# Mutating a minibinder against a hemerythrin-like domain-containing protein

Target, a hemerythrin-like domain-containing protein: MTSRRPATRGRVTLQPSETDPDNAMTALTWNESLALNNAQMDRTHEEFVDLLAACATALPGPDADLLQAFDLLTLHTVEHFAQEDRWMAATGFAPANCHAYQHQAVLAVMQECVKRAREGGDFEPLRLAVGELATWFPQHAQSMDAALAQHLESLQFDPATGQCARALPAEAQSGCGGSSCS

Starting minibinder: MSDKFFKNQFKKFEEAFKEFKKFLKEAKKHDKGDDKDTRKKVIILLLGVLRFMKEFEREFMEQFRRERRQ

Computed backbone of the complex, before any changes:
Amino acid sequence: MTSRRPATRGRVTLQPSETDPDNAMTALTWNESLALNNAQMDRTHEEFVDLLAACATALPGPDADLLQAFDLLTLHTVEHFAQEDRWMAATGFAPANCHAYQHQAVLAVMQECVKRAREGGDFEPLRLAVGELATWFPQHAQSMDAALAQHLESLQFDPATGQCARALPAEAQSGCGGSSCS
Amino acid sequence: MSDKFFKNQFKKFEEAFKEFKKFLKEAKKHDKGDDKDTRKKVIILLLGVLRFMKEFEREFMEQFRRERRQ
Repeated sequence: MTSRRPATRGRVTLQPSETDPDNAMTALTWNESLALNNAQMDRTHEEFVDLLAACATALPGPDADLLQAFDLLTLHTVEHFAQEDRWMAATGFAPANCHAYQHQAVLAVMQECVKRAREGGDFEPLRLAVGELATWFPQHAQSMDAALAQHLESLQFDPATGQCARALPAEAQSGCGGSSCS
Repeated sequence: MSDKFFKNQFKKFEEAFKEFKKFLKEAKKHDKGDDKDTRKKVIILLLGVLRFMKEFEREFMEQFRRERRQ
């Protein structure tokens, strides 16, 4: 006889919160709103999010651990941005100059933060950059990287061969980086 | 992407980033930049670059959505 009132049966599942730009202490976690449906970008972006979360976890701990975590994030970001820049050049992505210039700026900030911590013992820029990167990255992924992912898909770009099944748009070859993709 | 919107935002970013690089070069000439005023300026400029990037990405997303809605 099952006449008892049902109790709540499942575990309370933690829901990932949406990104909150005003809460730098909430760690950015990988979630489906960041997915661009490009396997290589999504893998690289998840790695970035995990490395940034490691920086956030290291904030209250020793400076050396924080520096190591942030340096790993910076080194990953060098390759992350270089890969996207190569894809933009190979496929004639129209905003490539703007996108690559933003990559250079973010990297210059990160590299200067590492330099000041390592060489001068000044960790304040680095600590603040962890929070700023956590709010910057979702916006970057959902804007310029999303546009790049759609562009690559429209050309049927194969990152393993560097080939597109479709011809490059003629306008994309002027002013914003150009590359043969045949 | 609208050429006018994109060129205007890119010009603003390019000018801000040139000023940032110029400041870093000057800070390096003063060796380590250890005085409090120089350290504050470095923090303001580094964070300013990142905050500008966030605004630029927001404006880019708005333009990207408008072009897709044609």

Every structure and binding effect described here is predicted by computation rather than measured.

## Round 1: Ala27Leu/Leu47Arg

There is reason to expect that Ala27Leu/Leu47Arg makes binding stronger. On the binder's first helix, Leu27 only grazes the target's Arg116, as alanine did. On the second, Arg47 rests against the target's Leu128 just as leucine did, which arginine's long hydrocarbon stem permits. These similar contacts do not explain the gain or show which mutation supplies it. Both enter the working design.

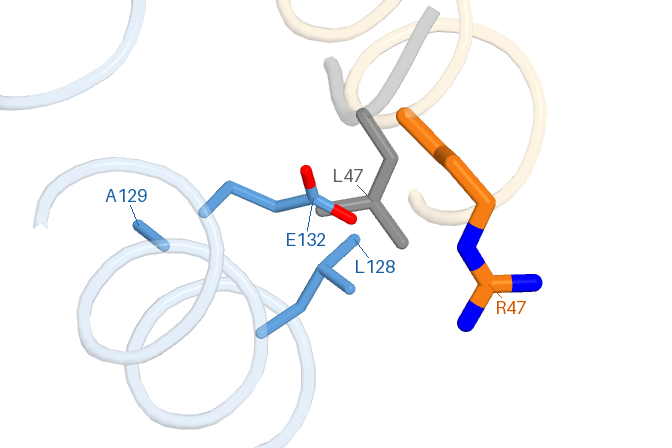
Leu47Arg near the target's Leu128, Ala129 and Glu132, with the old side chain gray, the new one orange and target residues blue. Here and below, any dashes link polar atoms that lie close in one sampled model; a bond that most other predictions lack is treated as absent in the text.

## Round 2: Val49Phe

What is modeled here is Val49Phe, and it appears to enhance binding. Valine, on the second helix, hardly reaches the target's Val109, whereas phenylalanine packs against both Val109 and Ala105. The larger ring probably fills spare room over this nonpolar patch. The mutation is kept.

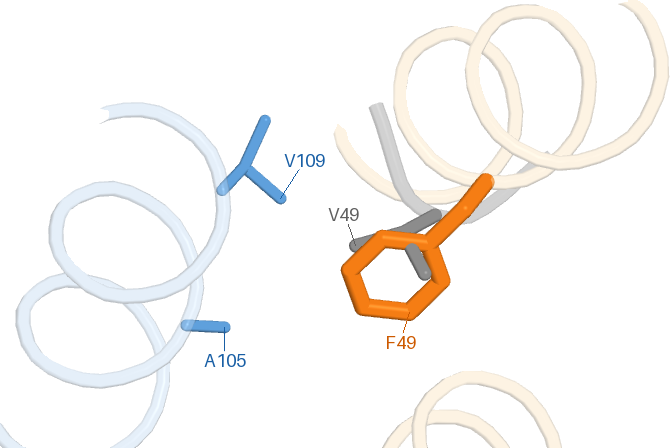
Val49Phe beside the target's Ala105 and Val109.

## Round 3: Arg47Trp/Glu57Tyr

Relative to the working design, Arg47Trp/Glu57Tyr greatly weakens the predicted association. Before the change, Arg47 lies against the target's Leu128, and Glu57 hydrogen-bonds to the target's His140 and Ser143. The variant cannot be placed reliably on the target, so its contacts are unknown. Either bulky ring might be hard to accommodate, and both are dropped.

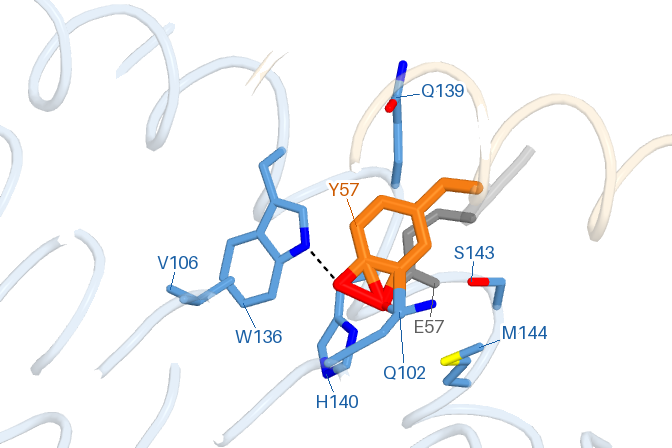
Glu57Tyr with target residues including Gln102, His140 and Ser143.

## Round 4: Arg39His/Val42Met

My guess from the modeling is that Arg39His/Val42Met weakens binding sharply. On the second helix, Arg39 hydrogen-bonds to the backbone of the target's Gly120 and touches Asp122, while Val42 sits against the target's Arg116. No dependable complex emerges for the variant. Histidine may be too short to reach the target's loop, or methionine too long for its site. Neither is retained.

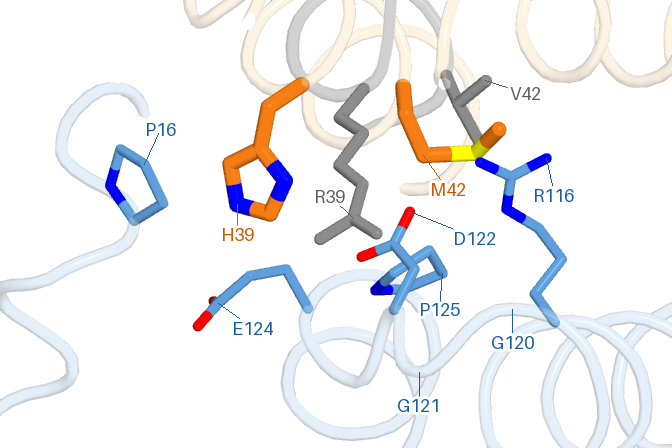
Arg39His/Val42Met near the target's Arg116, Gly120 and Asp122.

## Round 5: Val42Glu

The Val42Glu variant's affinity is estimated to be far lower than that of the working design. Glutamate might seem a natural partner for the target's Arg116, but the model finds no convincing way to dock this variant. Valine's contact with that arginine may depend on a compact, nonpolar shape, which would also fit the methionine result. Val42 stays.

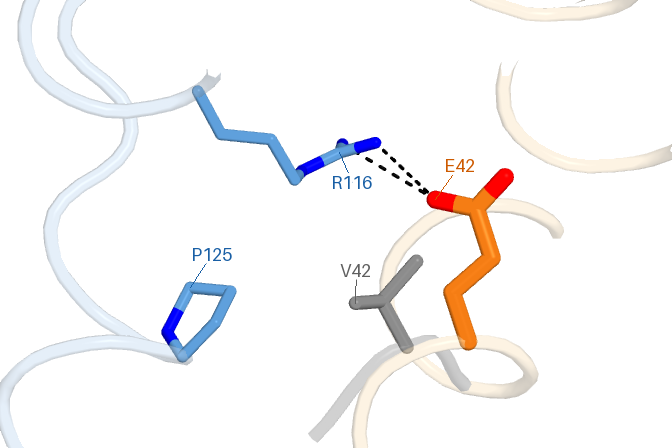
Val42Glu beside the target's Arg116 and Pro125.

## Round 6: Ile43Thr

There is reason to expect that Ile43Thr makes binding neither stronger nor weaker. Isoleucine, on the second helix, touches the target's Glu124, Pro125 and Leu128. Threonine loses Pro125 but keeps the others, so a smaller branched side chain seems adequate here. The working design retains isoleucine.

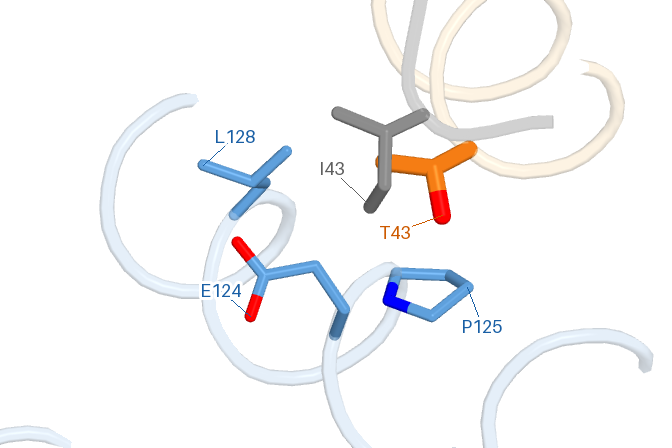
Ile43Thr beside the target's Glu124, Pro125 and Leu128.

## Round 7: Lys28Asp/Leu50Phe

Modeled together, Lys28Asp/Leu50Phe appears to enhance binding. Lys28, on the first helix, forms a salt bridge with the target's Glu112 but lies near the positive Lys115. Aspartate reverses the arrangement, bridging to the target's Lys115 and Arg116 while sitting near the like-charged Glu112.

On the second helix, Phe50 preserves leucine's contacts with the target's Val109 and Glu132 and extends to Ala129 and Leu133. Better charge matching and fuller packing are both plausible causes, and the two mutations are carried forward together.

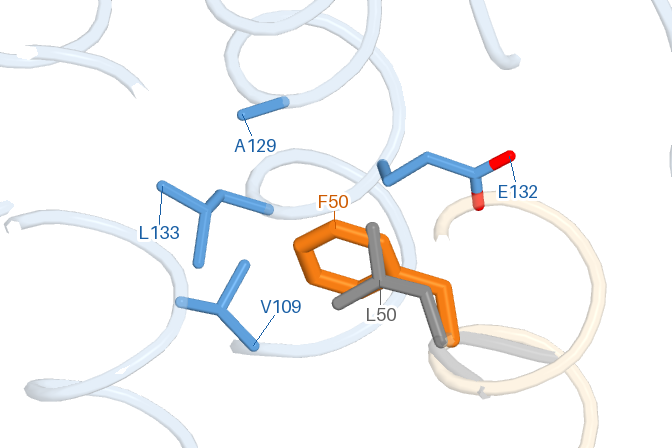
Leu50Phe among the target's Val109, Ala129, Glu132 and Leu133, with the old binder overlaid on the new pose.

## Round 8: Asp28Trp/Glu57Gln

Relative to the working design, Asp28Trp/Glu57Gln weakens the predicted association. Tryptophan lies against the target's Glu112, Arg116 and Pro125 but gives up aspartate's salt bridges. Gln57 keeps the hydrogen bond to the target's His140 and trades the one to Ser143 for one to Trp136. The lost charge pairing may matter, though glutamine could also be responsible. Both are discarded.

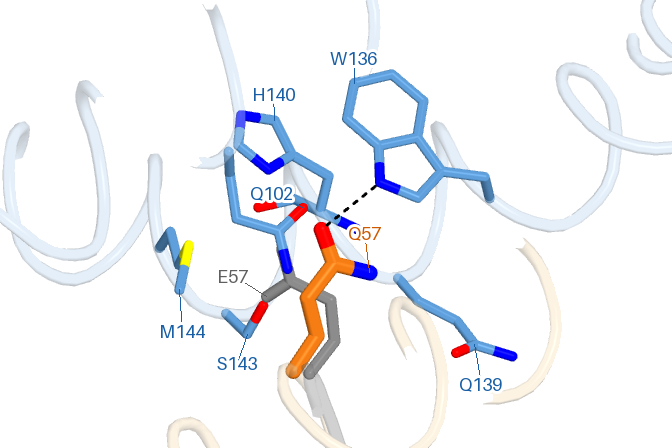
Glu57Gln near the target's Trp136, His140 and Ser143.

## Round 9: Phe6Tyr/His30Lys/Glu57Asn

My guess from the modeling is that Phe6Tyr/His30Lys/Glu57Asn strengthens binding. Phe6, early in the first helix, packs against the target's Ala94 and Pro95, whereas tyrosine merely brushes Cys98. Position 30, in the binder's loop, has no lasting target contact with either residue. Asn57 gives up hydrogen bonds to the target's His140 and Ser143, forms one to Gln102, and still touches Gln139.

A short, neutral amide may suit this polar site, but the contacts offer no clear explanation and no mutation is tested alone. All three join the working design.

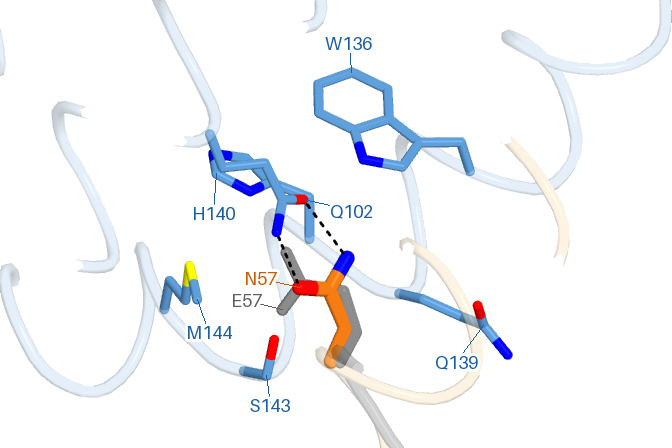
Glu57Asn near the target's Gln102, Gln139, His140 and Ser143.

## Round 10: Phe13Glu/Phe23Trp/Lys54Arg

The Phe13Glu/Phe23Trp/Lys54Arg variant's affinity is estimated to be close to that of the working design. On the first helix, Glu13 loses phenylalanine's contact with the target's Ala105 but hydrogen-bonds to Gln102, while position 23 remains without a steady target partner. On the second, Arg54 keeps lysine's salt bridge to the target's Glu132 but loses the hydrogen bond to Thr135 and the packing against Trp136. Gains and losses may balance, and none of the mutations is adopted.

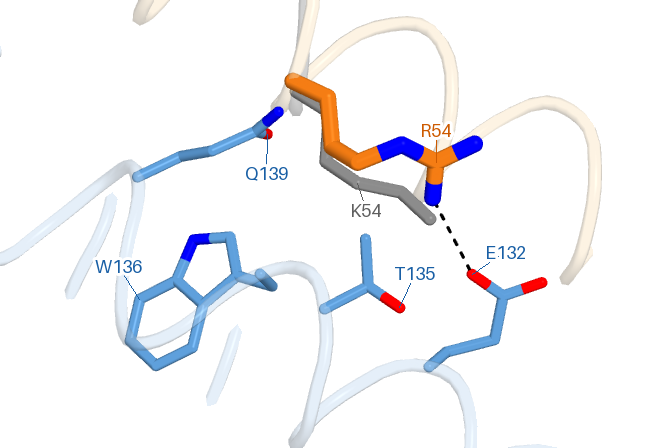
Lys54Arg beside the target's Glu132, Thr135, Trp136 and Gln139.

## Round 11: Phe17Asn

There is reason to expect that Phe17Asn makes binding weaker. The phenylalanine ring, on the first helix, covers the target's Tyr101, Ala105 and Ala108. Asparagine only skims Tyr101 and Ala105, probably because it is too small and polar to cover this hydrophobic surface. Phe17 stays.

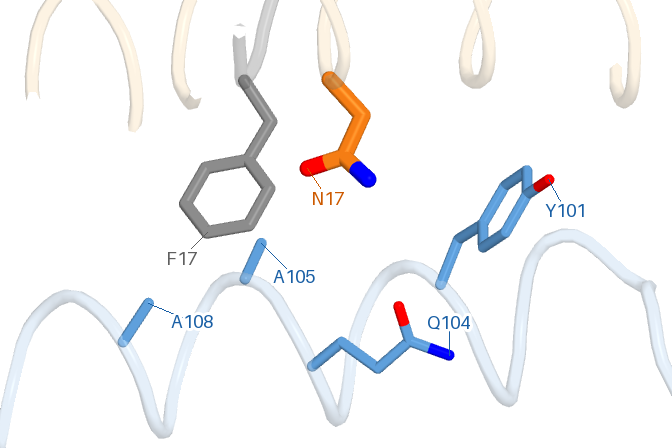
Phe17Asn facing the target's Tyr101, Ala105 and Ala108.

## Round 12: Met1Leu

What is modeled in this case is Met1Leu, and it appears to leave binding unaffected. Neither residue makes persistent contact with the target from the binder's N-terminus, so little change is unsurprising. Methionine remains.

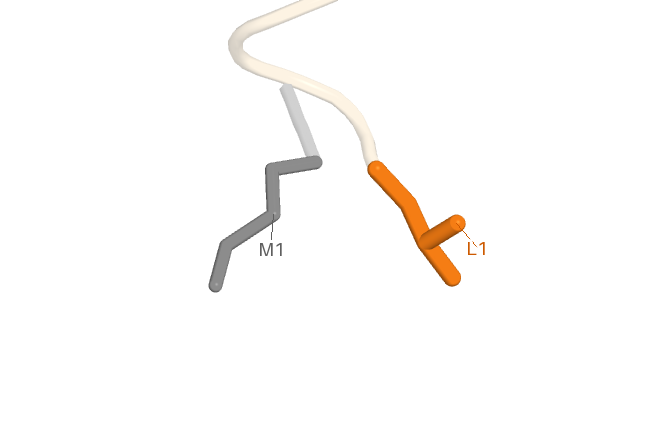
Met1Leu, with no target residue near enough to be drawn.

## Round 13: Phe17Asn/Glu59Val

Relative to the working design, Phe17Asn/Glu59Val greatly weakens the predicted association. Asn17 again loses most of the ring's packing against the target's Tyr101, Ala105 and Ala108. The drop exceeds that of Phe17Asn alone, suggesting an added cost from Glu59Val, although neither residue at 59 holds a target contact. Valine favors helices less than glutamate does and might unsettle the binder's second helix. Both are rejected.

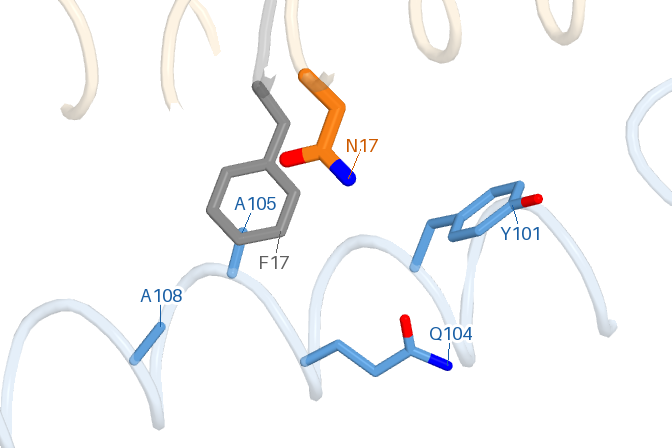
Phe17Asn near the target's Tyr101, Gln104, Ala105 and Ala108.

## Round 14: Tyr6Leu/Glu14Asp/Asn57Ser

My guess from the modeling is that Tyr6Leu/Glu14Asp/Asn57Ser weakens binding. Leu6 replaces a faint contact with the target's Cys98 by packing against Pro95. Asp14, on the first helix, keeps glutamate's contact with the target's Tyr101 and adds a hydrogen bond to it. Ser57 still touches the target's Gln139 but no longer hydrogen-bonds to Gln102. That lost bond is a possible cause, though the other mutations cannot be excluded. The working design is unchanged.

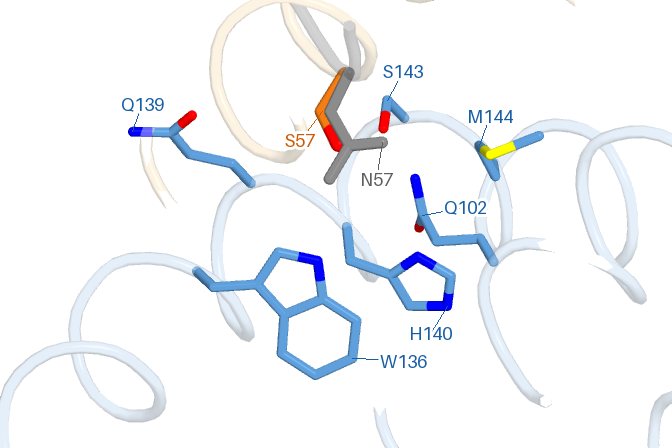
Asn57Ser near the target's Gln102 and Gln139.

## Round 15: Phe13Glu

The Phe13Glu variant's affinity is estimated to be close to that of the working design. Glutamate keeps contact with the target's Tyr101 and Gln102, exchanges Ala105 for Cys98, and hydrogen-bonds to Gln102, including its backbone. These polar contacts may compensate for the missing ring. The result also suggests that Phe23Trp/Lys54Arg had little net effect in round 10. Phe13 is retained.

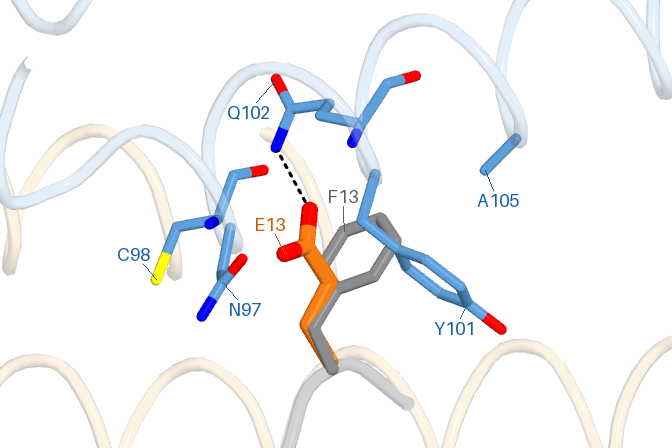
Phe13Glu beside the target's Cys98, Tyr101, Gln102 and Ala105.

## The final design

The best design is the one from round 9, carrying Phe6Tyr/Ala27Leu/Lys28Asp/His30Lys/Leu47Arg/Val49Phe/Leu50Phe/Glu57Asn. It is predicted to bind far better than the starting minibinder, and its interface is modeled with confidence.

Final sequence: MSDKFYKNQFKKFEEAFKEFKKFLKELDKKDKGDDKDTRKKVIILLRGFFRFMKEFNREFMEQFRRERRQ

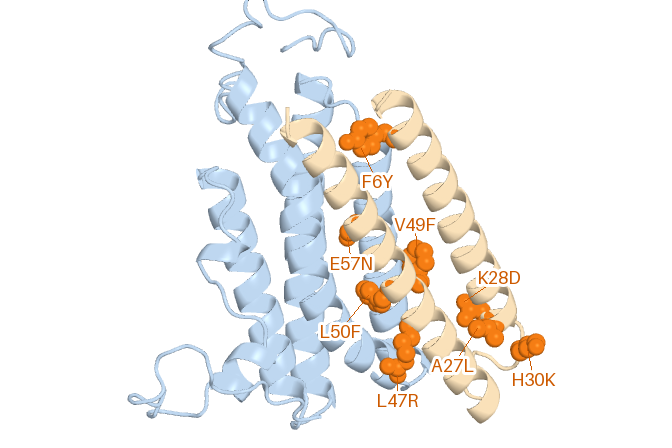
The final complex, with the target pale blue, the binder pale orange and side chains that differ from the start shown as orange spheres.

## What this target wants from a binder

The predictions favor large hydrophobic side chains over the target's Tyr101, Ala105, Ala108 and Val109. The binder's Phe17 and Phe49 have the clearest support, each from a single mutation. Phe50 extends this packing toward the target's Leu133, though its benefit appears only alongside Asp28. The binder's Phe10, Phe56, Phe60 and Phe64 also line the interface but are untested.

Around this core, the favored design uses a compact Val42 against the target's Arg116, a negative Asp28 toward Lys115 and Arg116, positive Arg39 and Lys54 toward Asp122 and Glu132, and a neutral Asn57 toward Gln102. Of these binder positions, only 42 is probed alone. Binder positions 1, 13 and 43 tolerate the substitutions tried.

The predictions argue against a small polar residue at binder position 17 and against glutamate at 42. Less certainly, they discourage placing bulky rings at both 47 and 57, changing Arg39 and Val42 together, or putting valine at 59, even though that position has no steady contact with the target.